The binder covered a largely helical face of an acyl carrier protein from the Bacteroidota/Chlorobiota group, where methionines and other nonpolar side chains lay beside acidic residues and exposed backbone.

The target sequence: MIEKIKAYIASSISDLQPEEIDVHDDLLGSGIIDSLGMMKLVVFIEAELNVKIPDADMVVEHFMTLGSIMDYLSKREDVHLNQD

The starting antibody Fv: VH: EVQLVQSGAEVKKPGESLRISCKGSGYIFTDDWISWVRQMPGKGLEWMGRIAPENGETNYSPSFQGHVTLSADKSISTAYLQWSSLKASDTAIYYCARNNKPIGNIMDSWGQGTLVTVSS VL: DIQMTQSPSSLSASVGDRVTITCRASQSIGSIFNWYQQKPGKAPKLLIYAAIFKLSGVPSRFSGRLSGTDFTLTISSLQPEDFATYYCQQQYGYLYTFGQGTKVEIK

Structure prediction before any mutation:
């Protein structure tokens, strides 16, 4: 899943290569993505996993880094990463 | 608990100098920038600039460049906003806010504000 | 040169109403958009980061949305403590620019 997210950011959001995106980078604060880019990323994730992220889960803690996103997704009961 | 405590209200005359302070606690002061925000009476918020207490680096809003000076004393966890010559138009409430560096430099903790009144 | 147009400048509403406040940026590329609440005599409080993410402790009735260059703050069911002035803010590089504010008043 993380490799798909890196590829999407590289192809559709930023001019970075996937290998230039570290799992611990502050995606918004470092300038890798802007507000529009983050919205696109959320939509991409929802489509890829066929889920809806509830408004209650749209909090900073879950989306600051790729690591945070993956941690959040791995803990959701309606998401089956790489094992579904 | 992150707290920013500002110095008390000031009443000054045009042409006087002034330095107001913002003391941070509950976090490592040198980890985060401090922003200053002006609010003129009955008006909205205006970002003035920010300072990195670690090394004294500053960024100013173009509207405030050359009009105020930001400084910090990291040994006492304090940031300063300073005017060399106040004008009546400097009458406002001035807030300091921490730019939370790990979370995109957002202004998530604010001081209580310092009222500066400049009148003849 | 970044400018923010916030609308409306004021509105009157009743407890339980759905309230929407809109901010439009003159340009949006490379920007982070935030929302703040300010009650009279108090410092501003950050509510929404990056147009869509709530800060810890922000009630679920607050939500943010982005469409093109339009950024909206919605309060789904207005509560007595929500009567305040709301500001949008744009971050671009090291620069921060606030909108002029929207005062939400009791009808």
């Amino acid at each position: 899943m993380i490799e798909k997210i890196k590829a999407y950011i590289a192809s559709s959001i930023s001019d970075l290569q996937p290998e230039e995106i570290d799992v611990h980078d502050d995606l918004l604060g470092s300038g890798i993505i802007d507000s529009l880019g983050m919205m696109k990323l959320v939509v991409f994730i929802e489509a890829e996993l066929n889920v809806k992220i509830p408004d209650a889960d749209m909090v900073v803690e879950h989306f600051m880094t790729l690591g945070s996103i993956m941690d959040y997704l791995s803990k959701r009961e309606d998401v089956h990463l790489n094992q579904d | 608990e992150v707290q920013l405590v500002q110095s008390g209200a000031e009443v000054k005359k045009p042409g006087e100098s002034l330095r107001i302070s913002c003391k941070g606690s509950g976090y490592i002061f040198t980890d985060d920038w401090i922003s200053w925000v002006r609010q003129m009476p009955g008006k909205g918020l205006e970002w003035m600039g920010r300072i990195a207490p670690e090394n004294g680096e500053t960024n100013y809003s173009p509207s405030f460049q050359g009009h105020v000076t930001l400084s910090a004393d990291k040994s006492i966890s304090t940031a300063y906003l300073q005017w060399s010559s106040l004008k009546a138009s400097d009458t406002a409430i001035y807030y300091c806010a921490r730019n939370n560096k790990p979370i995109g430099n957002i202004m998530d903790s604010w001081g209580q504000g310092t009222l500066v009144t400049v009148s003849s | 040169d970044i400018q923010m147009t916030q609308s409306p400048s004021s509105l009157s509403a009743s407890v339980g109403d759905r309230v929407t406040i809109t901010c439009r940026a003159s340009q949006s590329i490379g920007s982070i958009f935030n929302w703040y609440q300010q009650k009279p005599g108090k410092a501003p409080k950050l509510l929404i980061y990056a147009a869509i993410f709530k800060l810890s402790g922000v009630p679920s009735r607050f939500s943010g949305r982005l469409s093109g260059t339009d950024f909206t703050l919605t309060i789904s069911s207005l509560q007595p403590e929500d009567f305040a002035t709301y500001y949008c803010q744009q971050q671009y590089g090291y620069l921060y620019t606030f909108g002029q504010g929207t005062k939400v008043e009791i009808k």

Every structure here was computed, and every verdict on binding came from a prediction, with nothing measured. Numbering is sequential along each chain.

At the outset, light CDR-L2 lay across target Leu28, Met38, Met39 and the stretch from Met58 to Phe63. Light CDR-L1 hydrogen-bonded to target Asp34 and Ser35, while heavy CDR-H3 reached Asp26 and Met64. Each step was compared with the parent sequence, the best design up to then.

Light K54R, in CDR-L2, had a neutral influence on predicted binding. The lysine had hydrogen-bonded to the backbone of target Asp55, while its own main chain paired with Met58 and Val60. Arginine kept these bonds, added one to the Ala56 backbone and rested against Ala56 and Val59. The extra contacts brought no clear benefit, so lysine stayed.

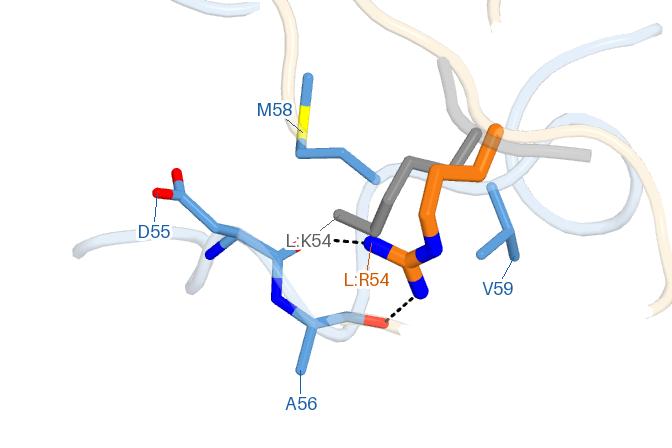
Light K54R near target Asp55, Ala56, Met58 and Val59, with the old side chain gray, the new one orange and the target blue. The close-ups each come from a single predicted structure, whose polar contacts are dashed; the discussion ignores those that don't recur across predictions.

The heavy P102K variant, altered in CDR-H3, was predicted to bind more strongly than the parent sequence. Proline and lysine alike only grazed target Asp26 and Met64, so the contacts did not explain the gain. A freer backbone or a positive charge near an acidic target may have helped. The mutation was carried forward.

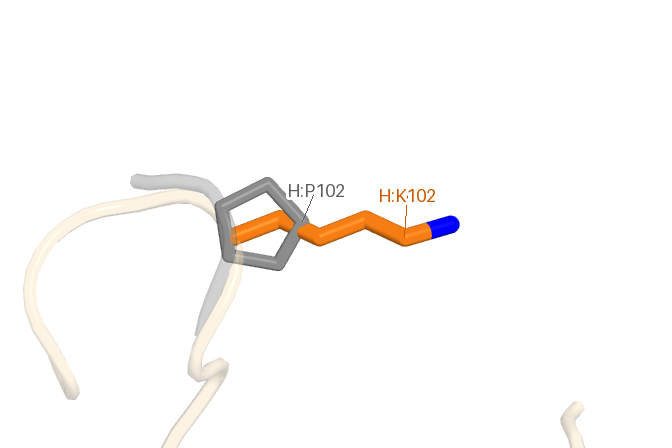
Heavy P102K, with no target residue close enough to be drawn.

In a word, the prediction for light F53I was neutral. The phenylalanine had sat among target Leu28, Met38, Met58, Val59, Val60 and Phe63. Isoleucine gave up Leu28 and Met58, and elsewhere heavy Ile103 left target Met64 while light Ser56 gained a hydrogen bond to Glu61. This oily patch apparently tolerated a smaller hydrophobic group, but phenylalanine remained.

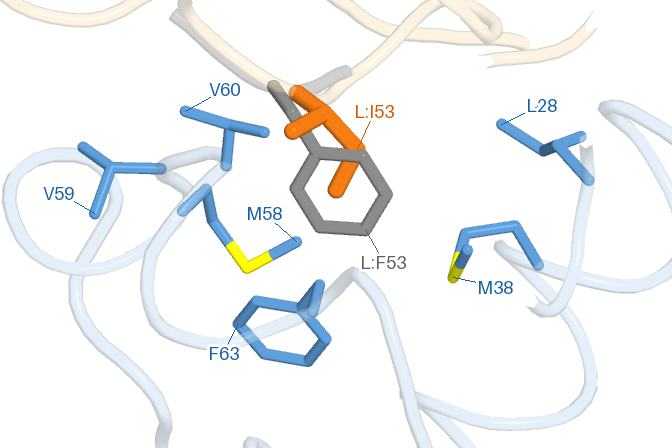
Light F53I among target Leu28, Met38, Met58, Val59, Val60 and Phe63.

With light I52L, modelled recognition of the target improved. Isoleucine had touched target Met39 and Met58; leucine also reached Met38, and light Ala50 gained a backbone hydrogen bond to target Ser35. Leucine branches one carbon farther from the main chain, which probably fitted these methionines better. It joined the parent sequence.

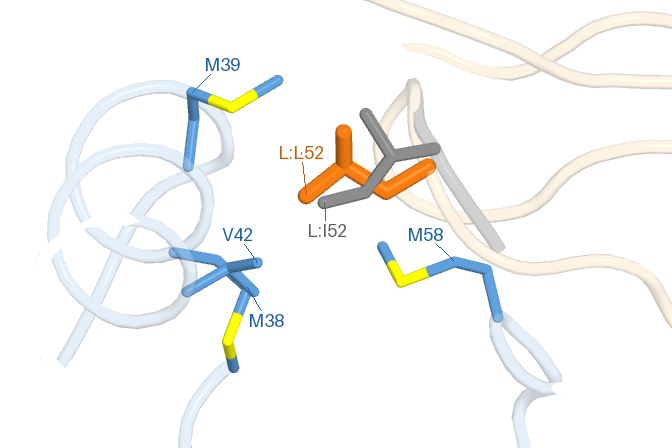
Light I52L beside target Met38, Met39, Val42 and Met58.

The light K54G mutation seemed to hurt predicted binding and was dropped. Glycine preserved the main-chain pairing with target Met58 and Val60, but lost the bond to Asp55 and the contact that lysine by now made with Val59. Backbone pairing alone appeared to give less than a long side chain with a hydrogen-bonding tip.

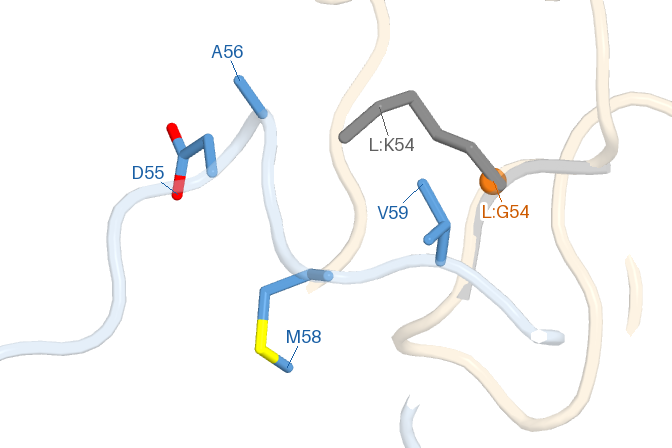
Light K54G near target Asp55, Ala56, Met58 and Val59.

Light K54R, repeated on the updated parent sequence, neither favored nor disfavored computed binding. Arginine again added a bond and packing at target Ala56 while keeping lysine's contacts. The two long, basic residues looked interchangeable, and lysine was retained.

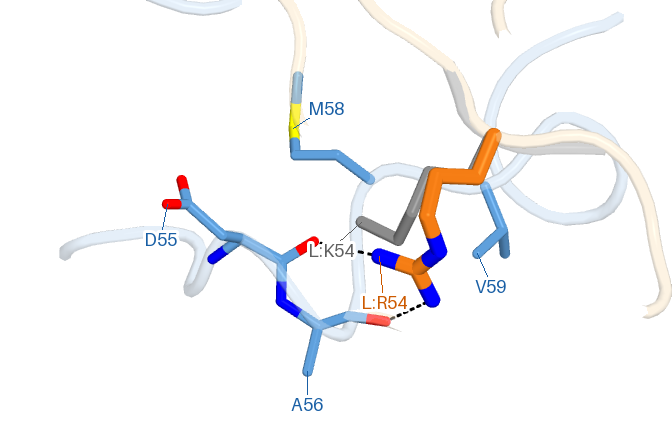
Light K54R alongside target Asp55, Ala56, Met58 and Val59.

A variant combining light Y49L, K54R and S56P was expected to bind more strongly than the parent sequence. At framework position 49, leucine covered target Leu28 and Val60 as tyrosine had. Arginine made its familiar additions at Ala56, and proline, like serine, only brushed Glu61. Elsewhere, heavy Lys102 settled against target Asp26, while light Ile32 left Asp34 and light Phe53 left Leu28. All three mutations were kept. None could be credited individually, although K54R had been neutral alone.

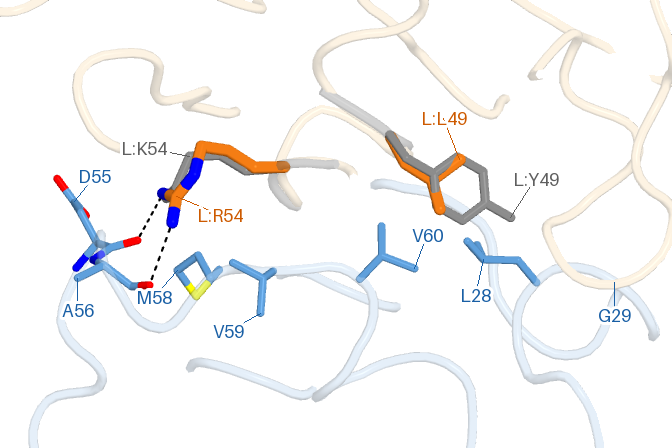
Light K54R and Y49L, with target residues including Leu28, Asp55, Ala56, Val59 and Val60.

For heavy G104Q, in CDR-H3, the one-word forecast was worse. Glycine had by now only skimmed target Leu28 and Gly29. Glutamine pressed against both and hydrogen-bonded to the backbone of Leu28, Gly29, Gly31 and Ile33, while heavy Lys102 lost target Asp26 and light Ala50 lost Leu28. Accommodating a side chain may have cost more than the new bonds repaid, and glycine stayed.

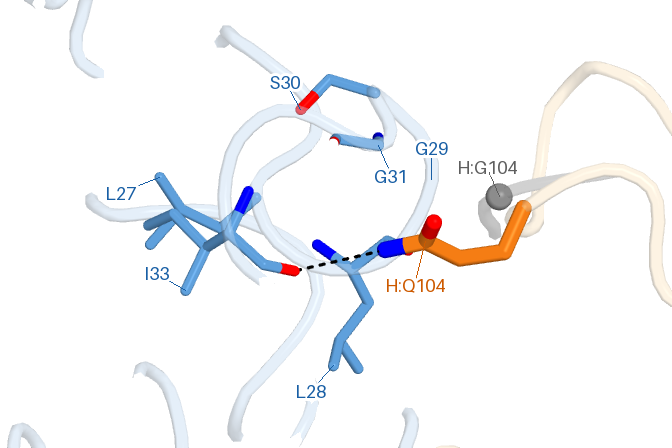
Heavy G104Q near target Leu28, Gly29, Gly31 and Ile33.

In the light L52I variant, predicted recognition was far poorer than in the parent sequence. Restoring isoleucine removed the contact with target Met38 and the bond from light Ala50 to target Ser35, though light Phe53 picked up Val42. The two isomers are equal in size, so shape was the likely cause. Leucine was kept.

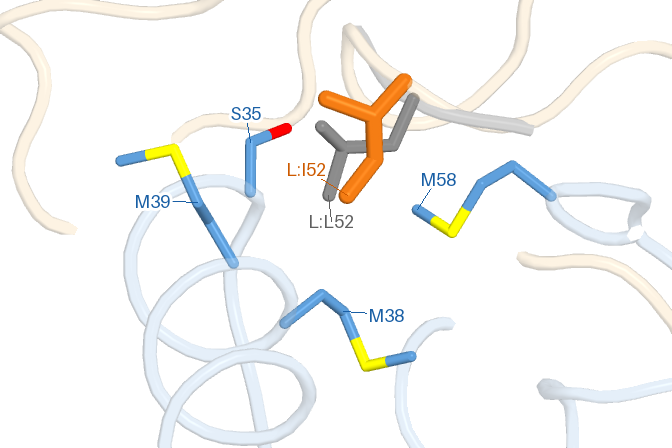
Light L52I beside target Ser35, Met38, Met39 and Met58.

Heavy G104K seemed to do great harm to modelled binding and was discarded. Lysine lay against target Leu28 and Gly29, which glycine had hardly met, but made none of glutamine's hydrogen bonds. Heavy Lys102 again left target Asp26. A long, charged group probably suited this close approach poorly.

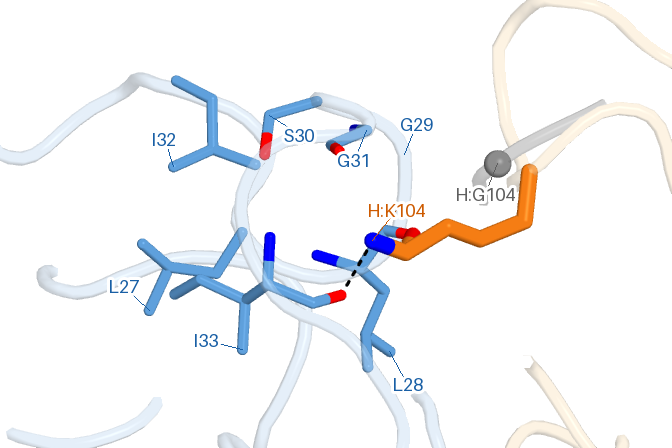
Heavy G104K against the target stretch from Leu27 to Ile33.

Light L52S strongly disfavored predicted binding and was not kept. Serine lost target Met38 and scarcely reached Met39 and Met58. The bond from light Ala50 to target Ser35 disappeared, as did the packing of light Leu49 on Leu28 and light Phe53 on Val60. A small polar group presumably left the methionines uncovered and loosened the neighboring contacts.

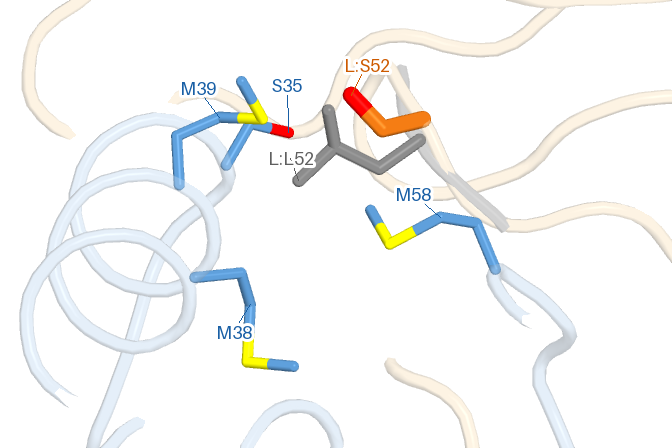
Light L52S facing target Ser35, Met38, Met39 and Met58.

The light L52Y variant was computed to bind much less strongly than the parent sequence. Tyrosine touched target Met39 and Met58 but, like isoleucine and serine, missed Met38 and cost light Ala50 its bond to Ser35. Extra bulk was apparently no substitute for fit, and leucine remained.

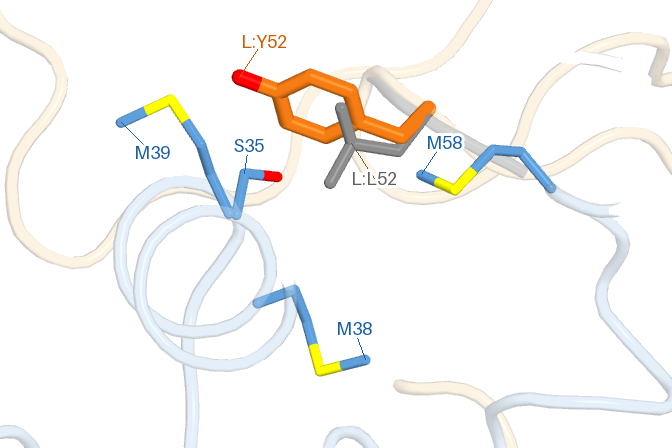
Light L52Y next to target Ser35, Met38, Met39 and Met58.

Summed up in a word, heavy W33F was predicted to be worse. Neither ring held a lasting contact with the target from this CDR-H1 position. Heavy Lys102 lost its packing on target Asp26, while heavy Ile103 gained a backbone hydrogen bond to it. The tryptophan, which was retained, may have acted indirectly by supporting CDR-H3.

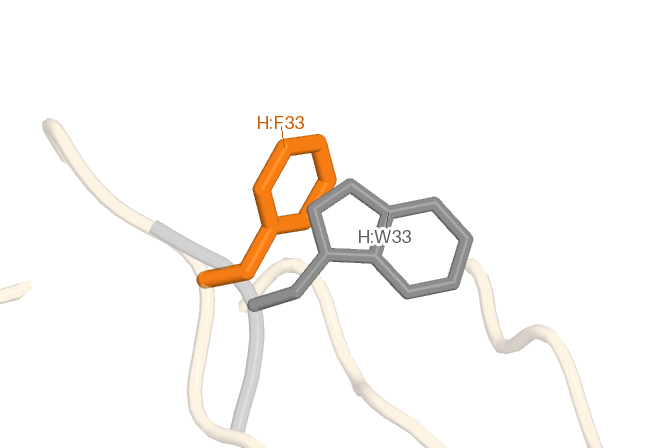
Heavy W33F, with no target residue near enough to be shown.

With heavy G104N, expected recognition fell below that of the parent sequence. Asparagine leaned on target Leu28, which glycine had merely brushed, and heavy Lys102 once more left Asp26. Since glutamine, lysine and asparagine all lost ground, the loop probably needed glycine's small size or backbone freedom. The mutation was set aside.

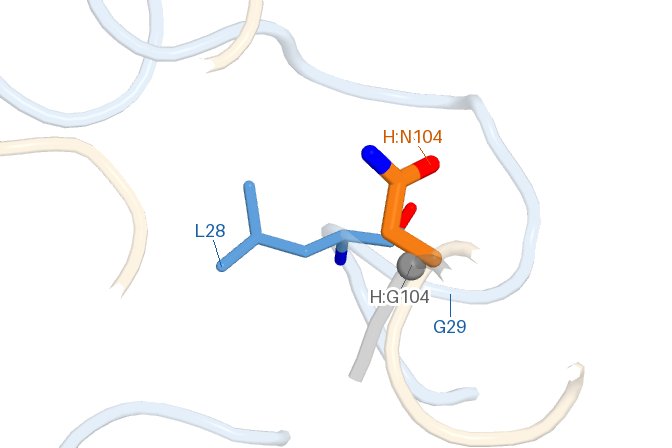
Heavy G104N beside target Leu28 and Gly29.

The heavy I106G mutation seemed to help predicted binding greatly and was carried forward. Neither residue steadily touched the target, but their CDR-H3 neighbors changed: heavy Lys101 came to rest on target Gly29 and Ser30, and heavy Asn105 hydrogen-bonded to the Gly29 backbone. Removing the branched side chain may have let the loop settle there. Heavy Lys102 left target Asp26 here too, so that loss alone was unlikely to explain the earlier setbacks.

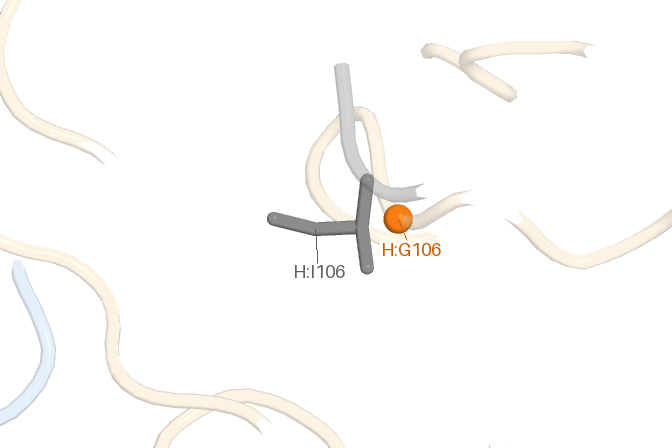
Heavy I106G, with no target residue within drawing range.

Light F53D heavily disfavored modelled binding and was rejected. Phenylalanine had been nestled among target Met38, Met58, Val59, Val60, Phe63 and Met64. The aspartate variant could not be placed reliably on the target, so its contacts were unknown. Burying a carboxylate in a patch that had accepted isoleucine was probably too costly.

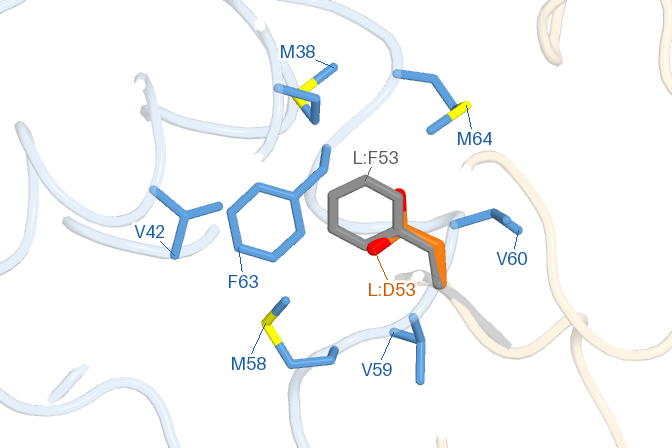
Light F53D laid onto the earlier design's pose, among target Met38, Val42, Met58, Val59, Val60, Phe63 and Met64.

The light S28P variant, altered in CDR-L1, was predicted to bind about as strongly as the parent sequence. Serine had grazed target Asp34 and Leu36, and proline grazed only Asp34. Little seemed to depend on this peripheral side chain, and serine stayed.

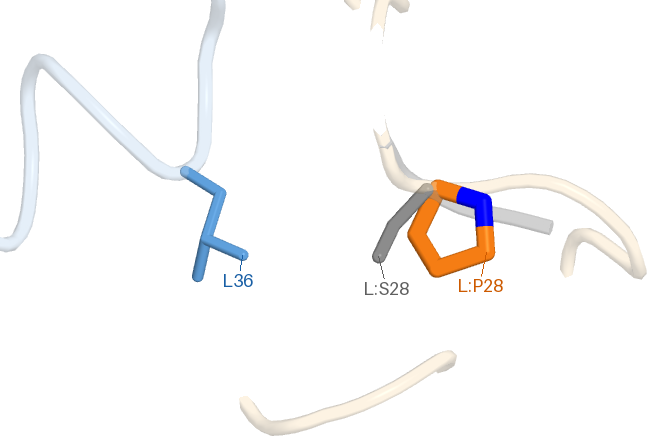
Light S28P near target Leu36.

The best design overall carried heavy P102K and I106G with light Y49L, I52L, K54R and S56P. Its interface was modelled with confidence, and its predicted binding was far better than at the start.

Its sequence: VH: EVQLVQSGAEVKKPGESLRISCKGSGYIFTDDWISWVRQMPGKGLEWMGRIAPENGETNYSPSFQGHVTLSADKSISTAYLQWSSLKASDTAIYYCARNNKKIGNGMDSWGQGTLVTVSS VL: DIQMTQSPSSLSASVGDRVTITCRASQSIGSIFNWYQQKPGKAPKLLILAALFRLPGVPSRFSGRLSGTDFTLTISSLQPEDFATYYCQQQYGYLYTFGQGTKVEIK

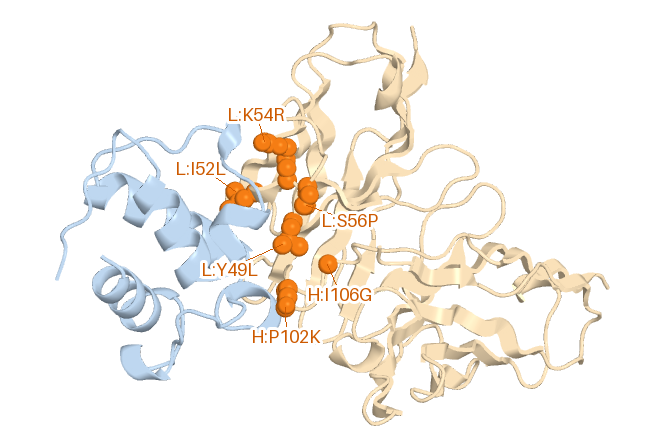
The whole final complex, with the target pale blue, the binder pale orange and the side chains that differ from the start as orange spheres.

The predictions favored a hydrophobic center built on light CDR-L2. Light position 52 did best with leucine against target Met38 and Met39, and light 53 with phenylalanine or isoleucine in the patch around Val59, Val60 and Phe63. Light 54 suited lysine or arginine, bonding to the target backbone at Asp55. Around these, light Leu49 covered target Leu28 and Val60, and CDR-L1 held Asp34 and Ser35 through backbone bonds. On the heavy chain, the models preferred Trp33, Lys102 and glycines at 104 and 106, with Lys101 and Asn105 meeting target Gly29.

They disfavored isoleucine, serine or tyrosine at light 52, aspartate at light 53, glycine at light 54, phenylalanine at heavy 33 and every side chain tried at heavy 104. Fit and loop freedom appeared to matter more than simply adding contacts.